The target is a DUF3224 domain-containing protein from Faecalibacterium, possibly just one domain of it. The site lies mostly across its beta strands, where polar and charged side chains mix with small hydrophobic patches. The binder was a 114-residue nanobody.

Target sequence: MTEHRYQIQVSTQLGMRRGTLTWTEQGSALQGTLHFLHRANPFSGQVCSAGRRAFSGQIQTLVSRIPYQADCVLAGSGLTGTFHTASGDYSIVGEAFGPESTLSEETT

Starting nanobody: QVQLVESGGGLVQAEGSLRLSCLVSGDIPGNYLMGWYRQAPGKQREFVARIWSTGETNYADSVRGRFTISKDNSKKTLYLQMGSLQPEDTAVYYCRLLSNGDYWGQGTQVTVSS

Backbone model:
Amino acid sequence: MTEHRYQIQVSTQLGMRRGTLTWTEQGSALQGTLHFLHRANPFSGQVCSAGRRAFSGQIQTLVSRIPYQADCVLAGSGLTGTFHTASGDYSIVGEAFGPESTLSEETT
Amino acid sequence: QVQLVESGGGLVQAEGSLRLSCLVSGDIPGNYLMGWYRQAPGKQREFVARIWSTGETNYADSVRGRFTISKDNSKKTLYLQMGSLQPEDTAVYYCRLLSNGDYWGQGTQVTVSS
């Protein structure tokens, strides 16, 4: 079981917003949590070829829940992708962080 | 297509300073991050500093307080101001842009003599 952790930035209609993606993989399945807009939002999906990850969930906002399908690519320590929603596509960029040593390097 | 070109490396005495530049050619989307990484001979490439398109920065612990990352959006240029340089800072320094793709420059050599 492999655990992944990314700091992310999402381009939204209200500007750039920060969050985190954390997930574990078991075979071709993945399950995780999107920490975004001060909420923890579970998601699930699949490990695909060429470093791709596809997953779906809902983003809890102050007034609604927004369903999404995400398509991401992992390359080295980087993550790029898109949240696809009924209201449009929102780009994601991110970089991996680890438990202790990587967190120390990335918190400053 | 995006290309990155580093410059500003060279030989410098311990406790000295250098400023690295990274010129970006091509279109940059609004959502991105840029950073500097370095690789010493026989070692793995390591993170040095990162700046998000919003201007927020992060630093490796080994350089915090000595190095400053910045960008000039009008010139499409990323900078790394390196101060209080030590021999262990000797490495090839690479510029990176992560946006709709993951782009790396060719690197610039920094050598710090004692």

The structures and binding outcomes here are in silico predictions, not measurements. Numbering runs sequentially along each chain and follows no antibody scheme. In each round, a script made replacements in the best nanobody so far, called the parent sequence.

Round 1 tried L33->Y/Y59->N/R96->N. In CDR1, L33 had rested on target G94, while Y59 in CDR2 grazed target E106. In CDR3, R96 had a hydrogen bond to target S77 and a salt bridge to target E95. The variant was predicted to be far less able to bind, and was dropped. No reliable pose emerged. Losing the salt bridge was a plausible cause, though any of the three replacements could have contributed.

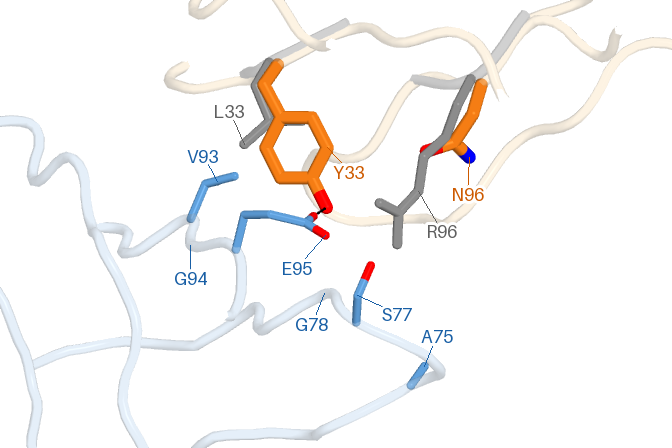
L33->Y/R96->N near target S77, G94 and E95, with old side chains in gray, new ones in orange and target residues in blue. Each close-up shows one of several predicted models, with close polar atoms joined by dashes; the discussion ignores those that don't recur across predictions.

Round 2 tried G101->R, at a CDR3 position with no stable contact. The modelled binder held on more tightly and became the parent sequence. The arginine found no steady partner either, but the pose shifted: L33 left target G94, the Y32 and S53 backbones bonded to target Q9, and S53 met target M16. Any benefit was probably indirect, perhaps through the shape of the loop.

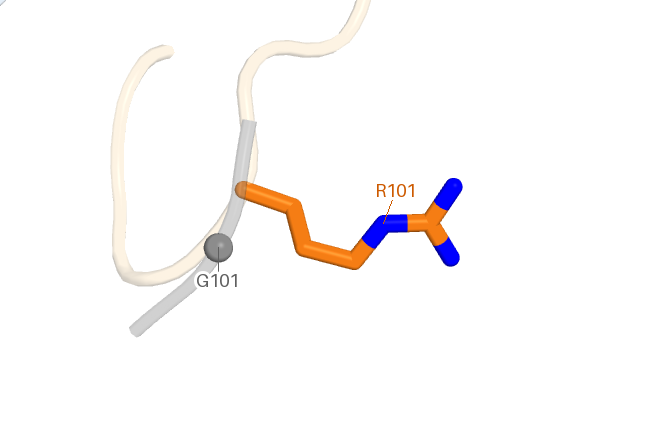
G101->R, with no target residue close enough to draw.

Round 3 tried G30->S/L98->I/D102->V. G30 in CDR1 had brushed target M16. In CDR3, L98 lay against target G78 and T80, and D102 had no lasting contact. The computed interface became stronger, and all three were carried forward. S30 still only brushed M16, but I98 settled on target V93 and V102 on target A75, while the Y32 and S53 contacts gained in round 2 disappeared. Pairing branched hydrophobic side chains with small nonpolar partners may have helped, though no replacement was tested alone.

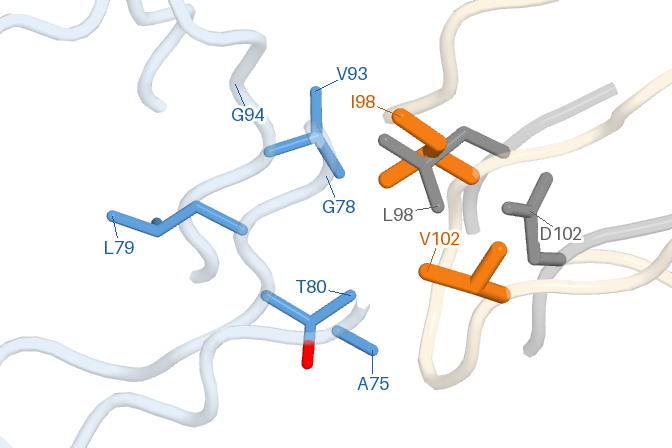
L98->I/D102->V beside target A75, G78, T80 and V93.

Round 4 tried G55->D, where the CDR2 glycine had no regular partner. The variant was expected to roughly equal the parent sequence, which stayed in place. The aspartate also made no steady contact, so its charge apparently had little to act on.

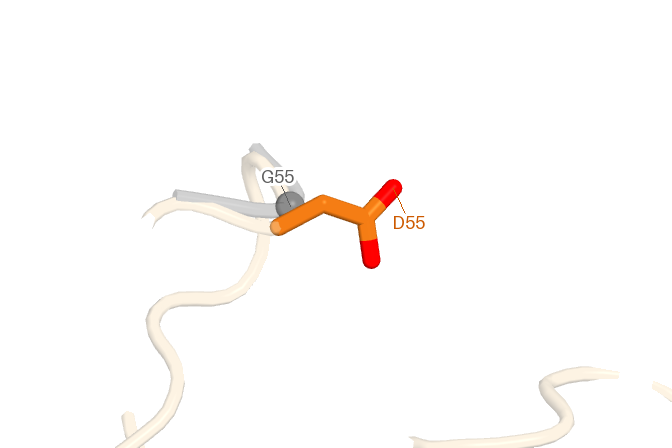
G55->D, with no target residue within drawing range.

Round 5 tried E56->Q, at a CDR2 glutamate that formed a salt bridge with target R18. The variant seemed in the model to bind about as strongly, and was not kept. Glutamine hydrogen-bonded to the same arginine, suggesting that a negative charge was dispensable here.

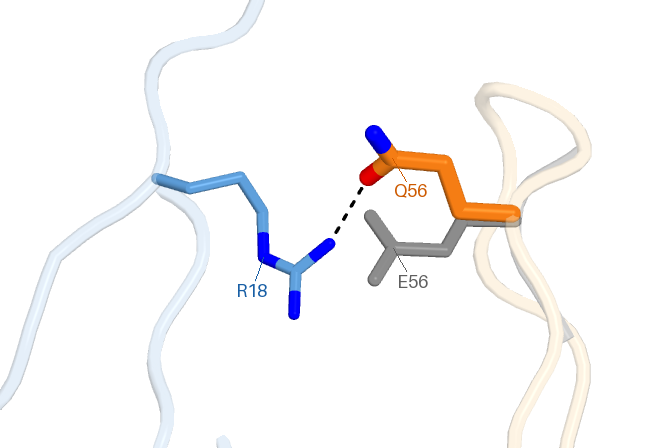
E56->Q next to target R18.

Round 6 tried M34->L/N58->Q. M34 in CDR1 had no consistent contact, and N58 in CDR2 only skimmed target Q7. The pair was predicted to leave the binder better able to bind, and this became the parent sequence. L34 made no steady contact, but Q58 hydrogen-bonded to Q7, plausibly because glutamine reaches one carbon farther. W52 also gained packing on target V93, and the S99 and N100 backbones bonded to target T80. The credit could not be divided between the two replacements.

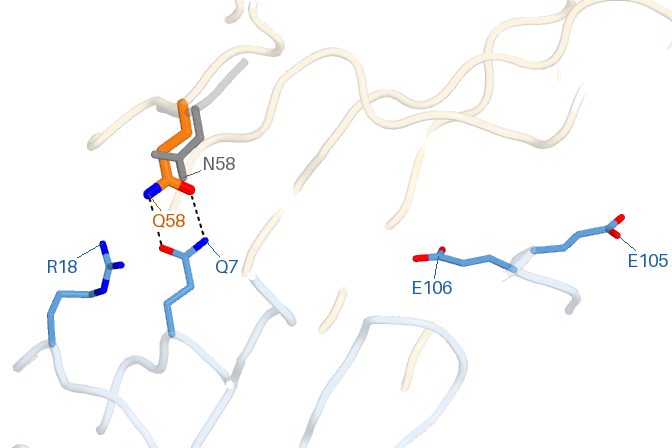
N58->Q among target Q7, R18, E105 and E106.

Round 7 tried I98->Y/S99->G, changing the CDR3 residues that sat on target V93 and bonded to target T80. The modelled binder held on more loosely and was set aside. Y98 spread over target G78, L79, T80 and V93 and bonded to the L79 backbone, while G99 hardly reached T80. The pose shifted, adding contacts with target E100 but breaking the hydrogen bonds from framework Y37 to target E95 and from R96 to target S77. The bulky ring may have won its contacts at its neighbors' expense.

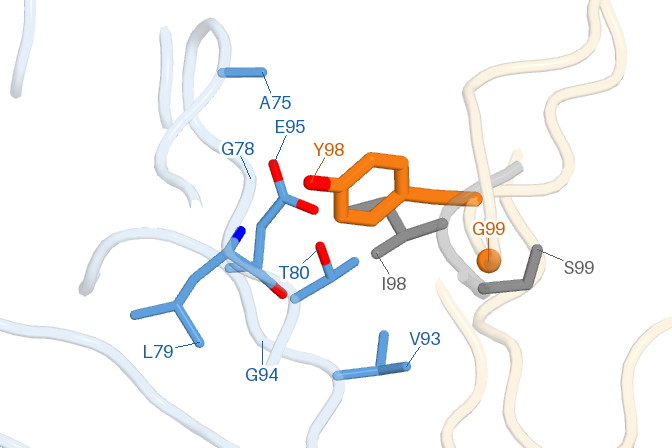
I98->Y/S99->G beside target G78, L79, T80 and V93.

Round 8 tried W52->Y. This CDR2 tryptophan had covered target Q7, I8, Q9, R18 and V93. The predicted interface became much weaker, and the tryptophan stayed. Tyrosine packed only on Q9 and R18, the pose moved, and CDR3 lost its hold on target T80 and A75. The broad double ring was probably needed to span the strands and seat the rest of the binder.

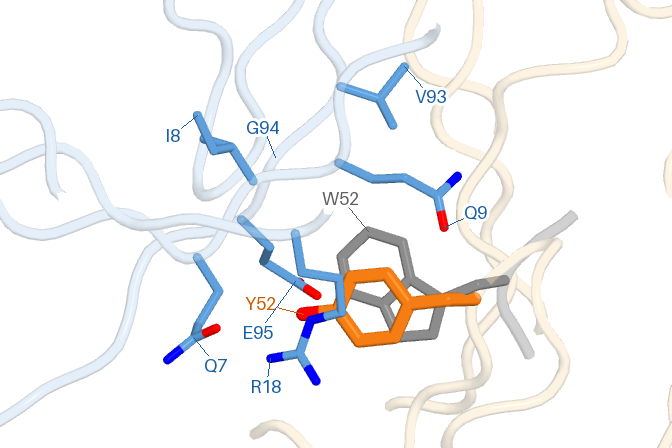
W52->Y against target Q7, I8, Q9, R18 and V93.

Round 9 tried S30->R, where the serine lightly touched target M16. The variant was expected to bind about as well as the parent sequence, which was retained. Arginine merely grazed target S11 and M16, as might be expected at the rim of an interface.

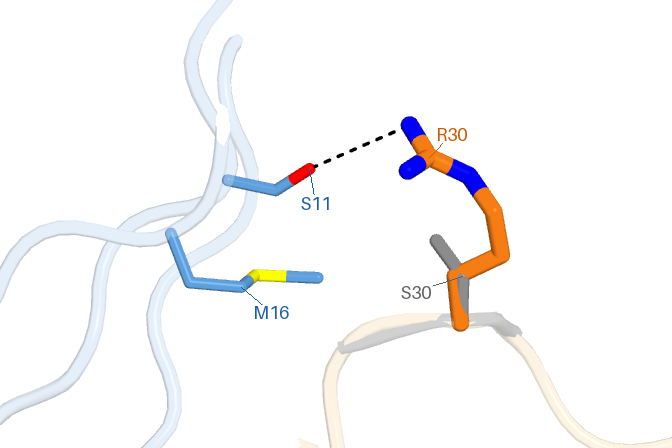
S30->R near target S11 and M16.

Round 10 tried S30->L/Y32->R/S99->G. S30 had been at the edge of target M16, Y32 in CDR1 had skimmed target Q9 and V93, and the S99 backbone had bonded to target T80. Predicted binding seemed about as strong as before, so the parent sequence stood. L30 packed on M16 and the R32 backbone bonded to Q9, but CDR3's bonds to T80 and packing on target A75 were lost. Gains and losses may have cancelled. Glycine's being tolerated here also cast more suspicion on the tyrosine in round 7.

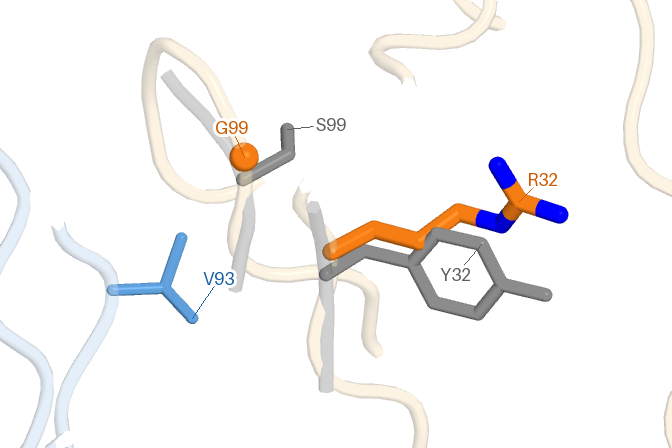
S99->G/Y32->R with target V93.

Round 11 tried L33->H/E56->W/R101->N. By now L33 was just brushing target V93 and E95, E56 was paired with target R18, and R101 grazed target T80. The computed result left the binder about as able to bind, and nothing was adopted. H33 packed on V93 and E95 and bonded to the backbone of target G94, W56 lay on target Q7 and R18, and N101 still grazed T80. However, W52 traded target I8 and R18 for G94 and E95, and Y37 lost its bond to E95. The new rings appeared to redistribute contacts without a net gain.

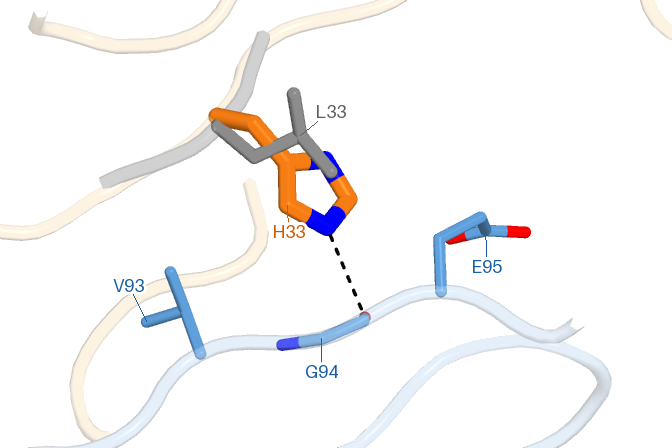
L33->H beside target V93, G94 and E95.

Round 12 tried S53->N/T54->R/E56->T, all in CDR2. The old residues had, respectively, bonded to target Q9, rested on target M16 and paired with target R18. The binder was predicted to hold on more loosely, and was discarded. N53 engaged Q9 and M16, and T56 met target E105. R54 still lay on M16 but brought its positive charge close to target R17. The pose shifted and CDR3's bonds to target T80 broke. Repulsion was a reasonable suspect, particularly with the acidic E56 gone too.

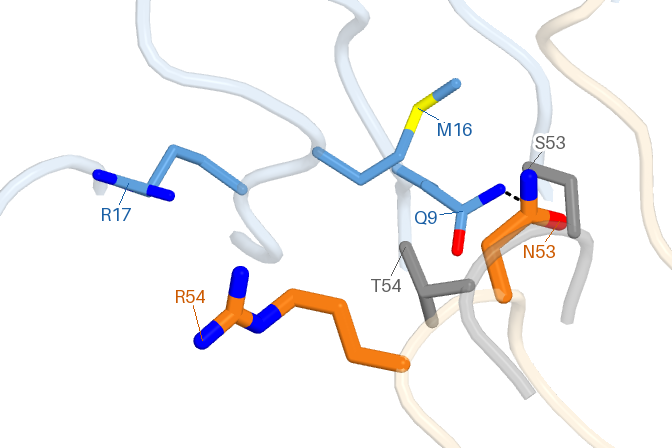
S53->N/T54->R near target Q9, M16 and R17.

Round 13 tried Q58->T/R96->H/S99->H, at residues that had bonded to target Q7, to target S77 and E95, and to target T80, respectively. The modelled interface became far weaker, and the parent sequence was kept. T58 had no stable contact, and both histidines only skimmed the surface. Histidine is shorter than arginine and mostly uncharged, so it probably could not sustain the E95 salt bridge, although the other lost bonds may also have mattered.

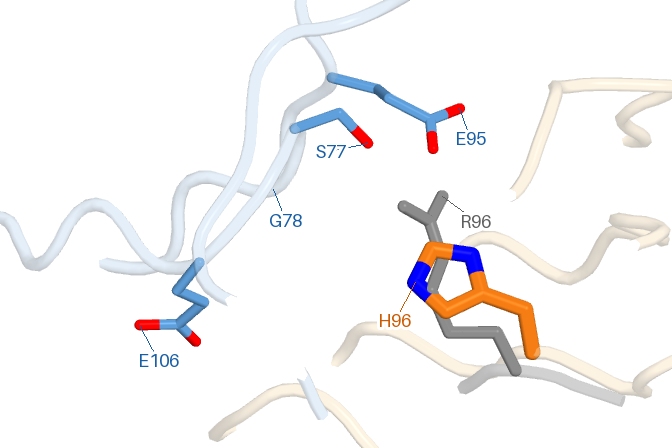
R96->H near target S77 and E95.

Round 14 tried G55->D/Q58->D/N100->T. G55 had no steady partner, Q58 bonded to target Q7, and the N100 backbone bonded to target T80. The variant was expected to fall short of the parent sequence in binding, and was dropped. D55 again found no partner, D58 and T100 made only glancing contact, and S99 also lost its bond to T80. Since G55->D alone had been neutral, the shorter reach at 58 or the disturbed CDR3 backbone was the likelier cause.

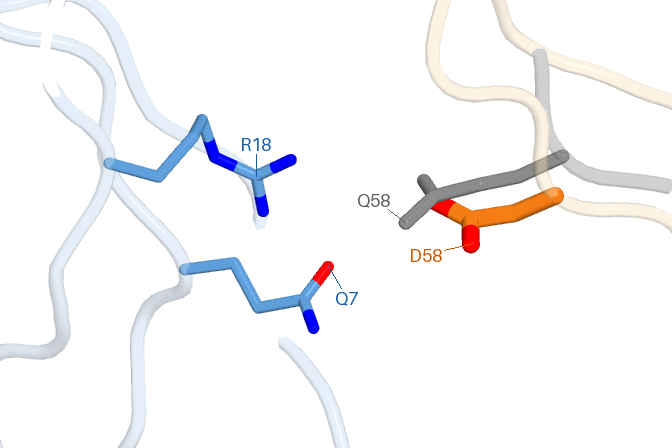
Q58->D beside target Q7 and R18.

Round 15 tried N31->E/N100->G/R101->K. N31 in CDR1 had hydrogen-bonded to both the backbones and side chains of target Q9 and S91, while nestling against target S11, M16 and V93. N100 had bonded to target T80, which R101 grazed. The variant seemed in the model to bind far less strongly, and was rejected. It had no dependable pose. Charged glutamate cannot donate hydrogen bonds as asparagine's amide does, making it a likely culprit, though it was not tested alone.

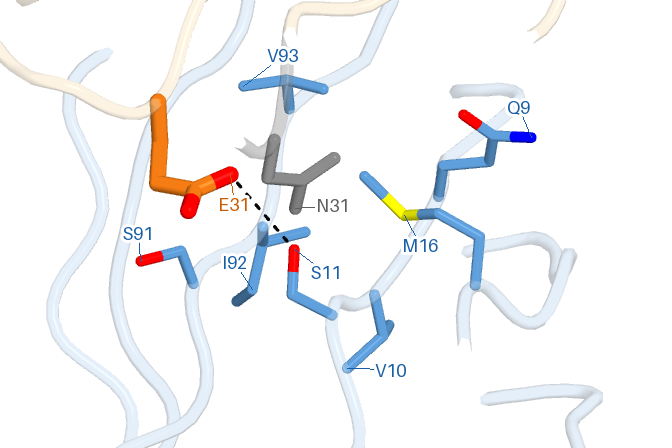
N31->E among target Q9, S11, M16, S91 and V93.

Round 16 tried Q58->L/I98->L, where Q58 had bonded to target Q7 and I98 had packed on target V93. The pair was predicted to leave the binder much less able to bind, and was not kept. L58 lost touch with Q7, while L98 lay across target G78, T80 and V93. In CDR2, R50 gave up its salt bridge to target E95 and bonded to Q7 instead, and CDR3's hold on T80 and target A75 loosened. Leucine's side chain cannot hydrogen-bond, which may have started this rearrangement, but the return to leucine at 98 could share the blame.

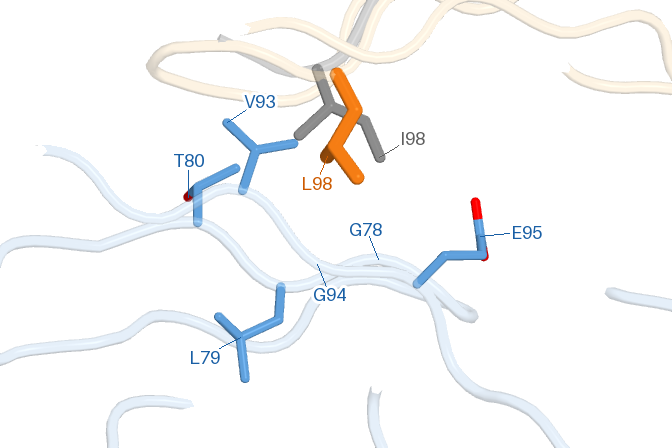
I98->L near target G78, T80, V93 and E95.

Round 17 tried L33->V, where the leucine made slight contact with target V93 and E95. The modelled binder held on about as tightly, so the parent sequence remained. V33, W52 and I98 all gained packing on E95, while the S99 and N100 bonds to target T80 disappeared, apparently an even trade.

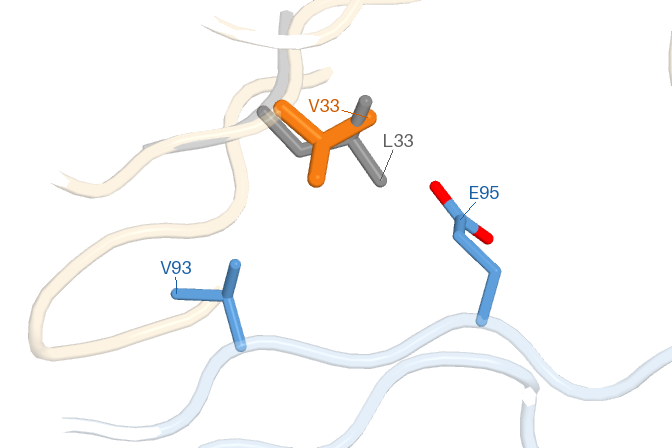
L33->V beside target V93 and E95.

Round 18 tried N31->H, changing only the asparagine that bridged target Q9 and S91. The computed interface became much weaker, and N31 stayed. Histidine kept most of the bonding and packed more widely, reaching target V10 and I92, but lost the bond to the S91 backbone. W52 came off target V93, S99 off target T80 and V102 off target A75. The larger ring probably fitted less precisely, and extra contact did not compensate.

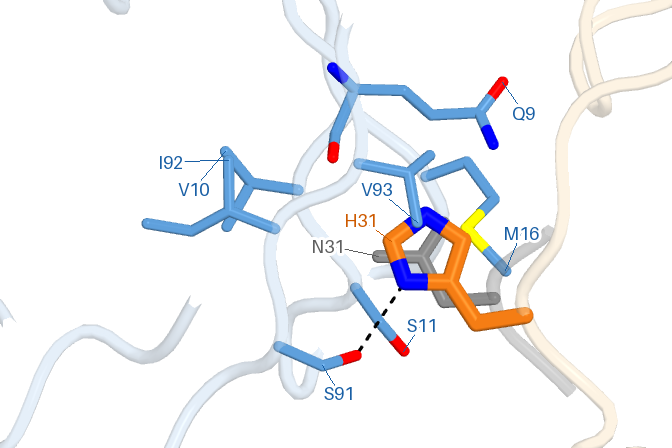
N31->H among target Q9, V10, S11, M16, S91, I92 and V93.

Round 19 tried T54->F/R96->T/I98->H. T54 had rested on target M16, R96 had held target S77 and E95, and I98 had sat on target V93. The variant was expected to fall far short of the parent sequence in binding, and was discarded. In a shifted pose, F54 lay on target Q9 and R18, H98 lay on target T80 and V93, and T96 had no steady contact. Y37 also lost its bond to E95. Removing R96 again accompanied a large loss, suggesting that its reach and charge mattered, though it was never replaced alone.

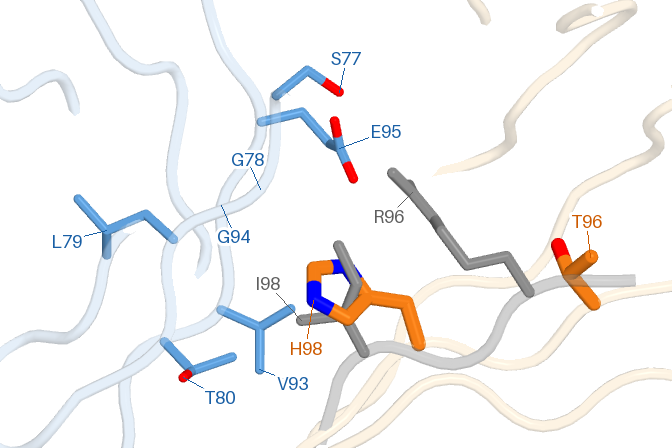
I98->H/R96->T near target S77, T80, V93 and E95.

The best design overall came from round 6 and carried G30->S/M34->L/N58->Q/L98->I/G101->R/D102->V. It had a confidently modelled interface and was predicted to bind far better than the starting nanobody.

Final nanobody: QVQLVESGGGLVQAEGSLRLSCLVSGDIPSNYLLGWYRQAPGKQREFVARIWSTGETQYADSVRGRFTISKDNSKKTLYLQMGSLQPEDTAVYYCRLISNRVYWGQGTQVTVSS

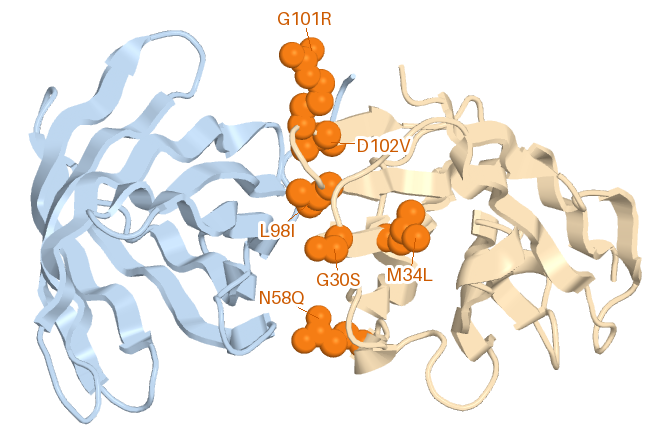
The whole final complex, with the target in pale blue, the binder in pale orange and side chains that differ from the start as orange spheres.

For this target, the predictions most clearly favored a compact amide at binder position 31, bridging target Q9 and S91, and a tryptophan at 52, spanning target Q7 to Q9, R18 and V93. With less certainty, because the evidence came from combined replacements, they favored R96 joining R50 and Y37 around target E95, and a glutamine at 58 long enough to bond to target Q7. They also leaned toward branched hydrophobic residues at 98 and 102 against target V93 and A75. Arginine beat glycine at 101 without a direct contact to explain it.

Binder positions 30, 33, 55 and 56 allowed some variety. The predictions argued against resizing the side chains at 31 and 52, and more tentatively against removing the charge at 96, putting a ring at 98 or placing a positive charge at 54 near target R17. Extra contacts were not enough to improve predicted binding when they displaced those already holding the binder in position.